Researcher: The target is a sequence from the beta subunit of Nocardia DNA-directed RNA polymerase: MAMVDDTLGAITMPAELAARVRLHMQRQGIRLGPIISHPRSSRWTWLVRPDIPDDVATFARLFRAQIAVARPGGEIALPSPVRRHRGFRCWSQAPADGYRPSGMVVLTAVDACGGLSRRHRC

The starting design is a 93-residue minibinder: DIADELIKKLLNIENDDEFIEVAVEEKEDYADFLSDIVYFLSKLVSGDSKESSKIRDAYKRVKNSDESKAVVKKFFKTLIKALERYKKIEKKQ

Structure prediction before any mutation:
């Protein structure tokens, strides 16, 4: 487990959405940073620089989309090198050099994939 | 209203035995969900230090508890009660 602080945050979302977000970021030439797969709960977690607003409206919008943001005082579940069989956390994108995208960059990609709102009305 | 929406979803979670079982067995998979909702509920009720303290204590209990459905269900009940109290206070304004 890693602690959330002013340099390390996380965004967790359903795996289907996450796969689309990853592909979108790659198409845009945006570096992915580390991504964790949670097979038991079918979710992926992006490790990010924490810059997502903490207001109620933002929380509500993300909550409706099944997106969770790790907050101060929280912990991030990292993959264990000891557990490698099916059903345990693993890196979908391994850490390389300490790079982490902005949390807002990841959420912008989520929005572009239709993960936050209806696409056709706006 | 976000409070109504949260109460509805939290009641669904509390009654979802499959979710509770996964949450008990794989608490770390839901760490972001738990920290996120605890953070925002504590913020919503920040004018009521008693409720803020209850939420924080329930979260600590879930984090420190072994595999106990009762503890996890009680955590969600604590969140629901805090939101219900918040609604009553906001409604009187």
């Amino acid at each position: 487990m890693a602690m959330v602080d002013d340099t390390l945050g996380a965004i967790t979302m359903p795996a289907e959405l996450a796969a689309r977000v990853r592909l979108h970021m790659q198409r845009q030439g945006i570096r992915l940073g580390p991504i964790i797969s949670h097979p038991r709960s079918s979710r992926w977690t992006w490790l990010v620089r924490p810059d997502i607003p903490d207001d109620v409206a933002t929380f509500a919008r993300l909550f409706r989309a099944q997106i969770a943001v790790a907050r101060p005082g929280g912990e991030i579940a990292l993959p264990s090198p000891v557990r490698r069989h099916r059903g345990f956390r693993c890196w979908s994108q391994a850490p390389a050099d300490g790079y982490r995208p902005s949390g807002m960059v990841v959420l912008t990609a989520v929005d572009a994939c239709g993960g936050l709102s209806r696409r056709h009305r706006c | 209203d976000i409070a109504d929406e949260l109460i509805k979803k939290l009641l669904n979670i509390e009654n979802d035995d499959e979710f509770i079982e996964v949450a008990v067995e794989e608490k770390e998979d839901y760490a972001d969900f738990l920290s996120d909702i605890v953070y925002f509920l504590s913020k919503l009720v920040s004018g009521d230090s008693k409720e803020s303290s209850k939420i924080r204590d329930a979260y600590k209990r879930v984090k420190n508890s072994d595999e106990s459905k009762a503890v996890v269900k009680k955590f969600f009940k604590t969140l629901i009660k805090a939101l219900e109290r918040y609604k009553k206070i906001e409604k009187k304004q």

How does it sit?

Modeller: Every structure and binding outcome here comes from computation, not experiment. The binder's first and third helices cover a hydrophobic patch formed by the target's Val56, Phe59 and Phe63. Around it, binder side chains form salt bridges with the target's Arg40, Asp54, Arg64, Arg71 and Arg89. Each mutant alters the best binder so far, the incumbent, and is compared with it.

Researcher: Take E26N with Y39H. The binder's loop residue Glu26 pairs with the target's Arg40, while Tyr39, in helix 3, hydrogen-bonds to the target's Asp54 and leans on Arg71. Is binding preserved?

Modeller: Preserved and improved, the predictions say, so this becomes the incumbent. Asn26 still touches Arg40, without the salt bridge. His39 keeps the hydrogen bond and rests against Asp54. The smaller ring may fit this polar edge better, but neither mutation can be credited alone.

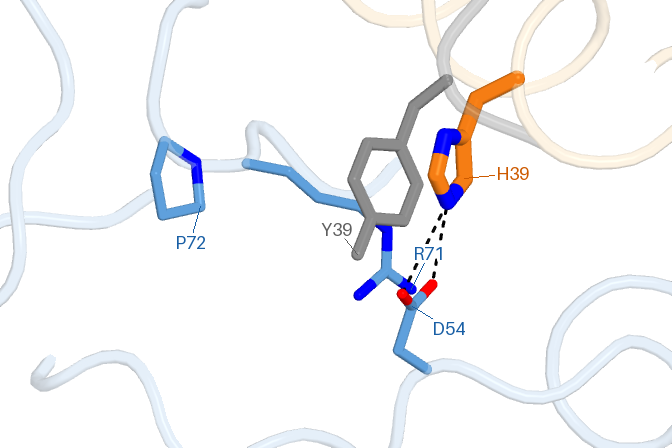
Y39H beside the target's Asp54 and Arg71, with the old side chain gray, the new one orange and the target blue. Here and below, any dashes link polar atoms that lie close in one sampled model; some don't hold up in repeat predictions, and the text doesn't count them.

Researcher: Characterise K9L with D36R. Lys9, in helix 1, lies against the target's Phe63 and Arg64. Asp36, in helix 3, touches the target's Phe59, hydrogen-bonds to the Val69 backbone and pairs with Arg71.

Modeller: Predicted binding is severely impaired, and the complex cannot be placed reliably. A long, positive Arg36 might crowd the backbone and repel Arg71, though K9L could also contribute.

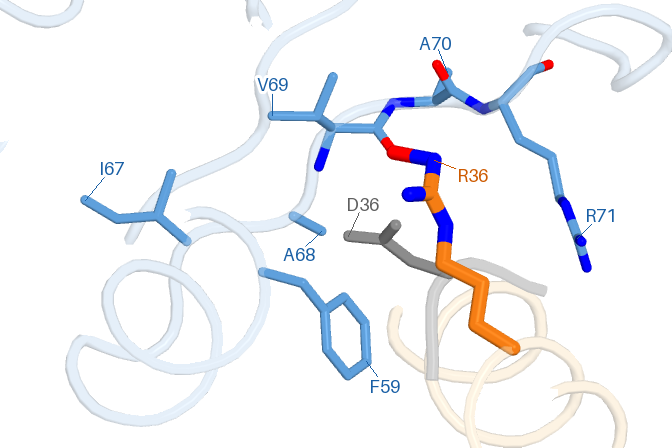
D36R near the target's Phe59, Val69 and Arg71.

Researcher: Phe19, in helix 2, only grazes the target's Arg43 and Gln66. Does F19I sacrifice binding strength?

Modeller: Yes, predicted strength falls. Ile19 makes no lasting target contact, and the binder's Leu10 loses the target's Phe63, among other shifts. Phe19 may help position neighbouring binder residues.

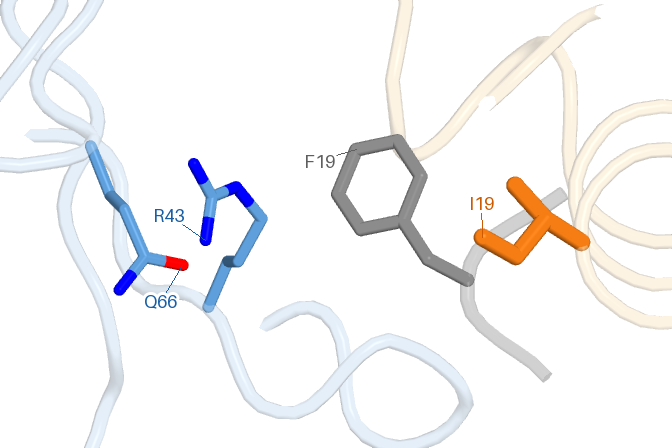
F19I with the target's Arg43 and Gln66.

Researcher: Rank D36N against the incumbent, whose Asp36 meets the target's Phe59, Val69 backbone and Arg71.

Modeller: The mutant is predicted to be stronger and takes over. Asn36 gives up the salt bridge but keeps Phe59 and the backbone hydrogen bond, and adds the target's Ala68. The binder's His39 now hydrogen-bonds to Arg71. A neutral amide is probably easier than a charge to bury beside Phe59.

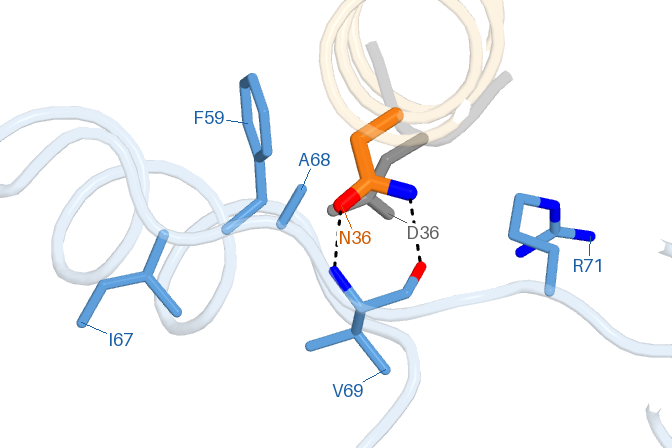
D36N among the target's Phe59, Ala68, Val69 and Arg71.

Researcher: In helix 3, Phe33 touches the target's Phe63 and Gln66, and Phe40 covers its Asp54, Asp55, Val56 and Phe59. True or false: F33N with F40Y binds less tightly.

Modeller: True, far less tightly in the model. Asn33 leaves Phe63 and merely brushes the target's Arg43 and Ala68. Tyr40 keeps the old contacts and hydrogen-bonds to Asp54. Lost aromatic packing is a plausible cause, but this mutant alone cannot separate the mutations.

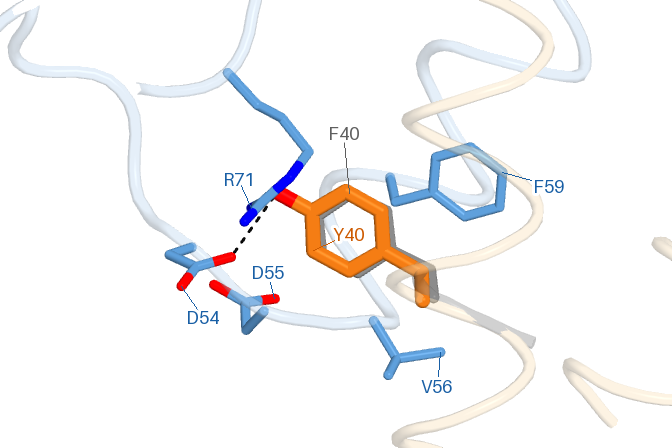
F40Y against the target's Asp54, Val56 and Phe59.

Researcher: Glu5, in helix 1, forms a salt bridge with the target's Arg64, and Phe19 skims its Arg43 and Gln66. Does binding survive E5N with F19Y?

Modeller: It is predicted to be reduced. Asn5 hardly reaches Arg64, and Tyr19 gains nothing with its hydroxyl. Either change could be responsible.

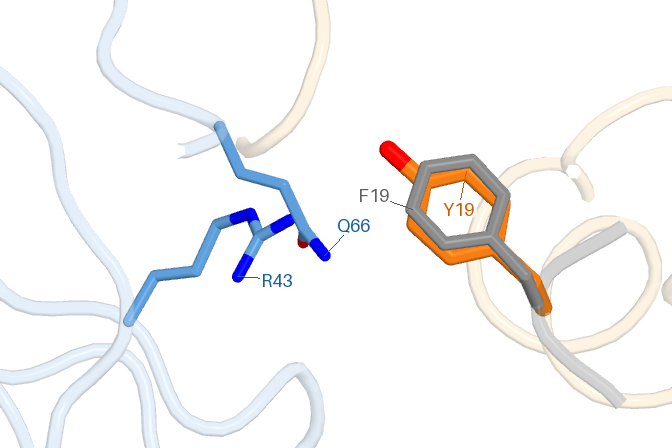
F19Y near the target's Arg43 and Gln66.

Researcher: What about F40Y alone, where Phe40 spans the target's Asp54, Asp55, Val56 and Phe59?

Modeller: Predicted binding improves, making this the incumbent. Tyr40 retains those contacts and adds a hydrogen bond to Asp54. Tyrosine seems suited to a spot where a hydrophobic patch meets an acidic loop. This also points to F33N as the damaging half of the earlier pair.

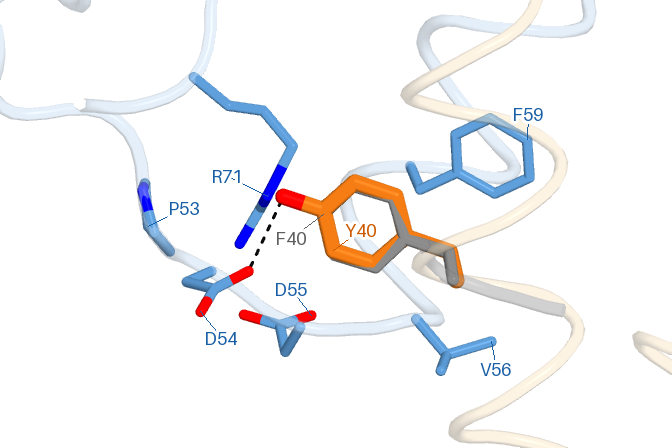
F40Y with the target's Asp54, Asp55, Val56 and Phe59.

Researcher: Lys9 rests on the target's Phe63. Does K9F cost strength?

Modeller: Yes, the predicted loss is large. Phe9 touches both Phe63 and the target's Arg64, so the contacts don't explain it. Lysine's flexible stem and water-friendly tip may suit this edge better than a rigid ring.

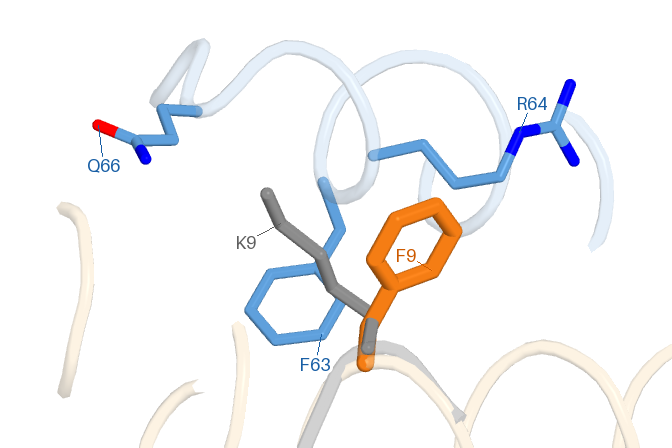
K9F beside the target's Phe63 and Arg64.

Researcher: Leu6, in helix 1, nestles against the target's Phe59, Ala60 and Phe63. Asp32, in helix 3, touches its Ala70. Which binds more strongly, L6F with D32P or the incumbent?

Modeller: The incumbent, by prediction. Phe6 additionally reaches the target's Val56, but the binder's Ile37 loses Phe59, and Pro32 makes only glancing contact. The ring may crowd the patch, or proline may disturb the helix.

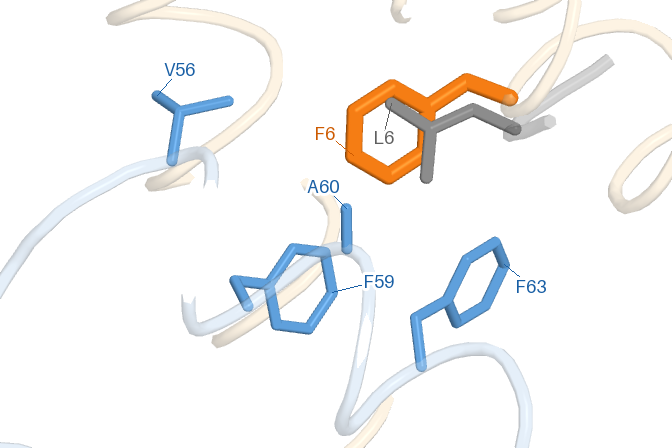
L6F among the target's Val56, Phe59, Ala60 and Phe63.

Researcher: True or false: L6Y, replacing that same leucine on the target's Phe59, Ala60 and Phe63, weakens binding.

Modeller: True, as modelled. Tyr6 keeps those contacts and hydrogen-bonds to the backbone of the target's Val56 and Ala60. Both mutants with a ring here fare worse despite added contacts, suggesting the space suits leucine's size.

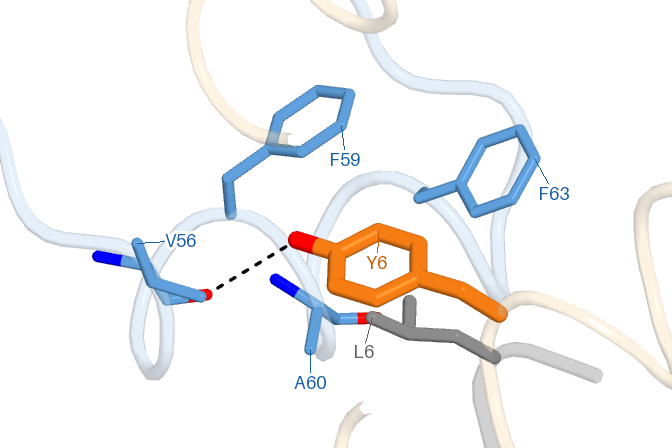
L6Y with the target's Val56, Phe59, Ala60 and Phe63.

Researcher: Phe19 now lies against the target's Gln66, and Glu28, in helix 3, pairs with its Arg89. Is binding preserved with F19K and E28D?

Modeller: No, predicted binding drops sharply. Lys19 hydrogen-bonds to Gln66, but the shorter Asp28 loses the salt bridge. Both reach at 28 and the ring at 19 may matter.

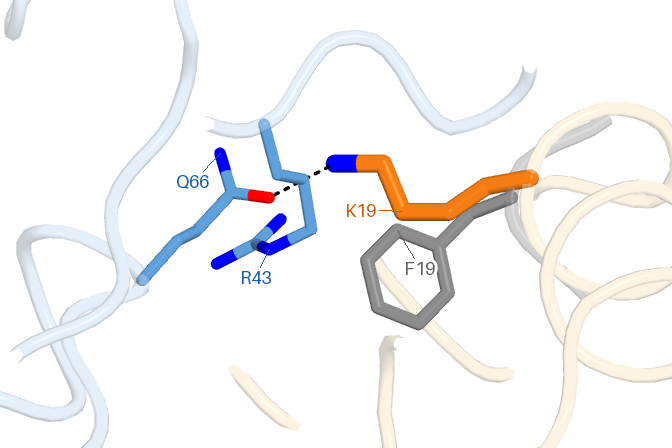
F19K near the target's Arg43 and Gln66.

Researcher: Ile13, in helix 1, contacts the target's Phe63. How would you characterise I13K?

Modeller: As greatly impaired in predicted binding. Lys13 leaves Phe63 to hydrogen-bond with the target's Gln66, which the binder's Phe19 no longer touches. A polar bond seems a poor trade for hydrophobic cover.

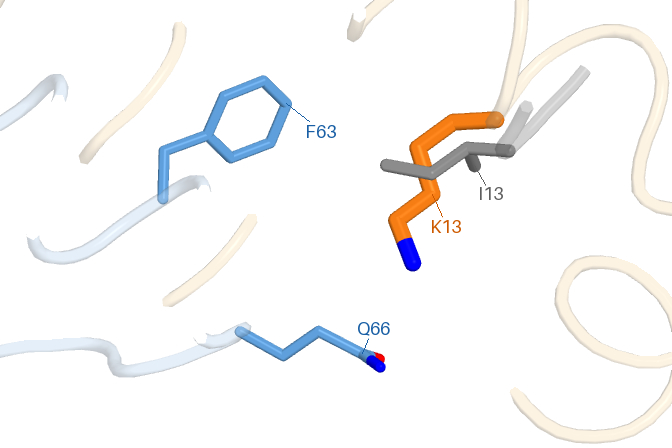
I13K beside the target's Phe63 and Gln66.

Researcher: Asn26 sits against the target's Arg40 and Ser41. Does N26M sacrifice strength?

Modeller: Yes, computed binding is weaker. Met26 touches the same residues, so contacts offer no explanation. Asparagine may better suit the loop's shape or its polar surroundings.

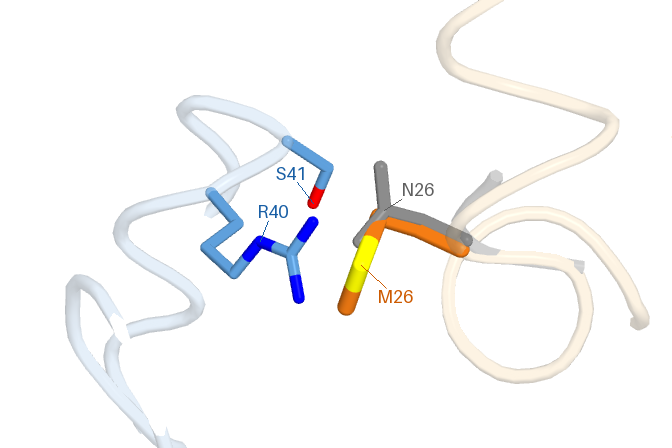
N26M with the target's Arg40 and Ser41.

Researcher: Leu10, in helix 1, touches the target's Phe63, while Asp17, in helix 2, has no consistent target contact. Rank L10M with D17E against the incumbent.

Modeller: They look equivalent in the predictions, so the incumbent stays. Met10 still meets Phe63 and Glu17 remains off the interface. Both mutations conserve the chemistry, which probably explains the tolerance.

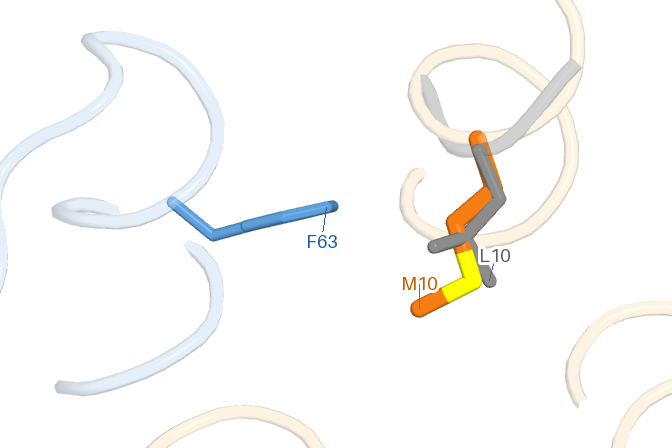
L10M against the target's Phe63.

Researcher: Asn36 fits against the target's Phe59 and Ala68 and hydrogen-bonds to its Val69 backbone. True or false: N36W binds less tightly.

Modeller: True, with a large predicted loss and no dependable binding position. Tryptophan is probably too bulky to make asparagine's close approach to the backbone.

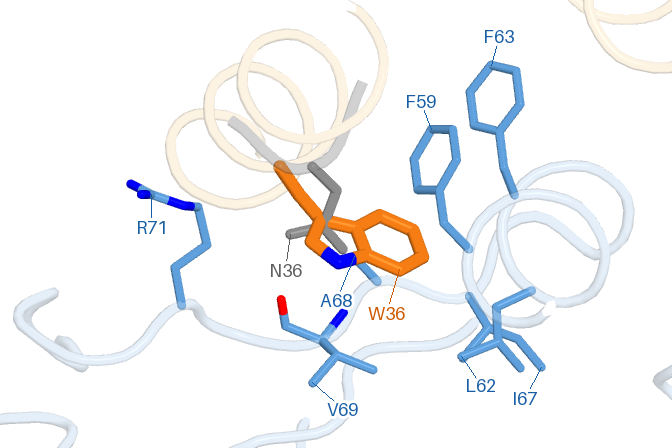
N36W among the target's Phe59, Ala68 and Val69.

Researcher: Does N36L preserve binding? It replaces the same asparagine, held by the target's Phe59, Ala68 and Val69.

Modeller: No, it is predicted to be far weaker, again without a trustworthy arrangement. Leucine is near asparagine in size, but its side chain cannot hydrogen-bond. The site therefore seems to need polarity as well as compactness.

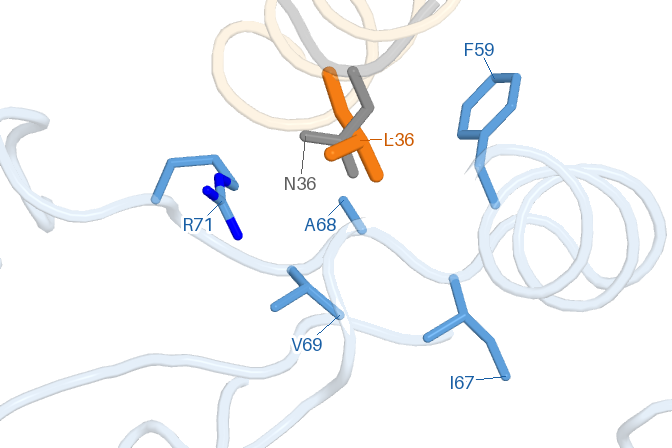
N36L near the target's Phe59, Ala68 and Val69.

Researcher: Characterise E5A, given Glu5's salt bridge to the target's Arg64.

Modeller: Predicted binding is essentially unchanged, and the incumbent remains. Ala5 only brushes the target's Arg64 and Arg118, while the binder's Lys9 gains a hydrogen bond to the Arg64 backbone. The salt bridge appears dispensable, which casts suspicion on F19Y in the earlier pairing with E5N, without proving it.

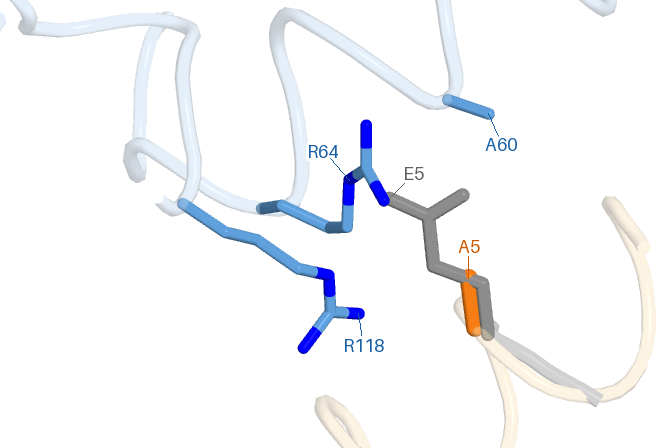
E5A with the target's Ala60, Arg64 and Arg118.

Researcher: His39 hydrogen-bonds to the target's Asp54 and Arg71 and leans on the latter. Does H39K sacrifice strength?

Modeller: Yes, heavily in the predictions, and the binder finds no convincing placement. Histidine can both donate and accept hydrogen bonds. Lysine only donates, and although its charge might suit Asp54, it would probably repel Arg71.

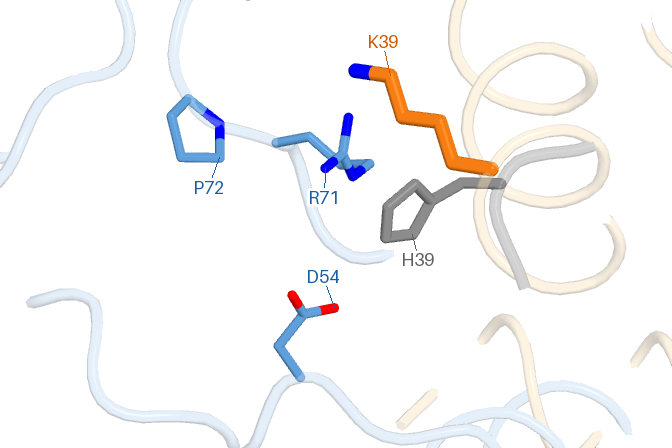
H39K laid onto the incumbent's pose, near the target's Asp54 and Arg71.

Researcher: Which design is best overall?

Modeller: The one carrying E26N, D36N, Y39H and F40Y. It is predicted to bind far better than the start, with a confidently modelled interface. Its sequence is: DIADELIKKLLNIENDDEFIEVAVENKEDYADFLSNIVHYLSKLVSGDSKESSKIRDAYKRVKNSDESKAVVKKFFKTLIKALERYKKIEKKQ

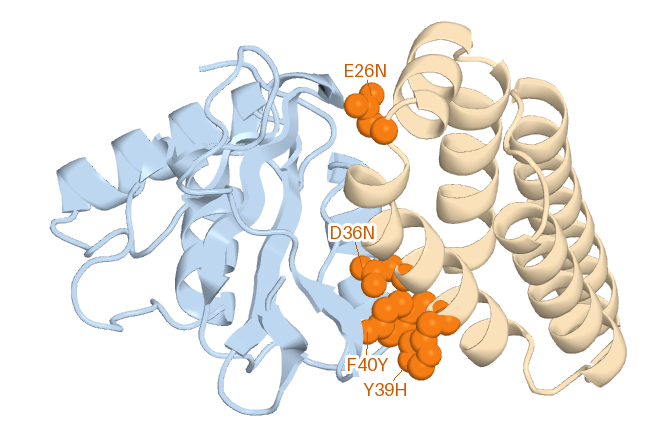
The final complex, with the target pale blue, the binder pale orange and the changed side chains as orange spheres.

Researcher: What does this target want from a binder?

Modeller: The predictions favor hydrophobic cover over the target's Val56, Phe59 and Phe63, supplied by the binder's Leu6, Leu10, Ile13, Phe33, Ile37 and Leu44. They favor a compact, neutral Asn36 bonding to the target's Val69 backbone, Tyr40 reaching its Asp54, and His39 bridging its Asp54 and Arg71. At the binder's margins, they favor keeping Lys9, Phe19, Asn26 and, less certainly, Glu28, while Glu5 looks optional.

They disfavor rings at binder positions 6 and 9, polar replacements at 13 and 33, bulky or hydrophobic side chains at 36, and lysine at 39. Extra contacts alone are a poor guide: the single mutations that improve predicted binding keep the side chain's shape and adjust its polar chemistry to the neighbouring target surface.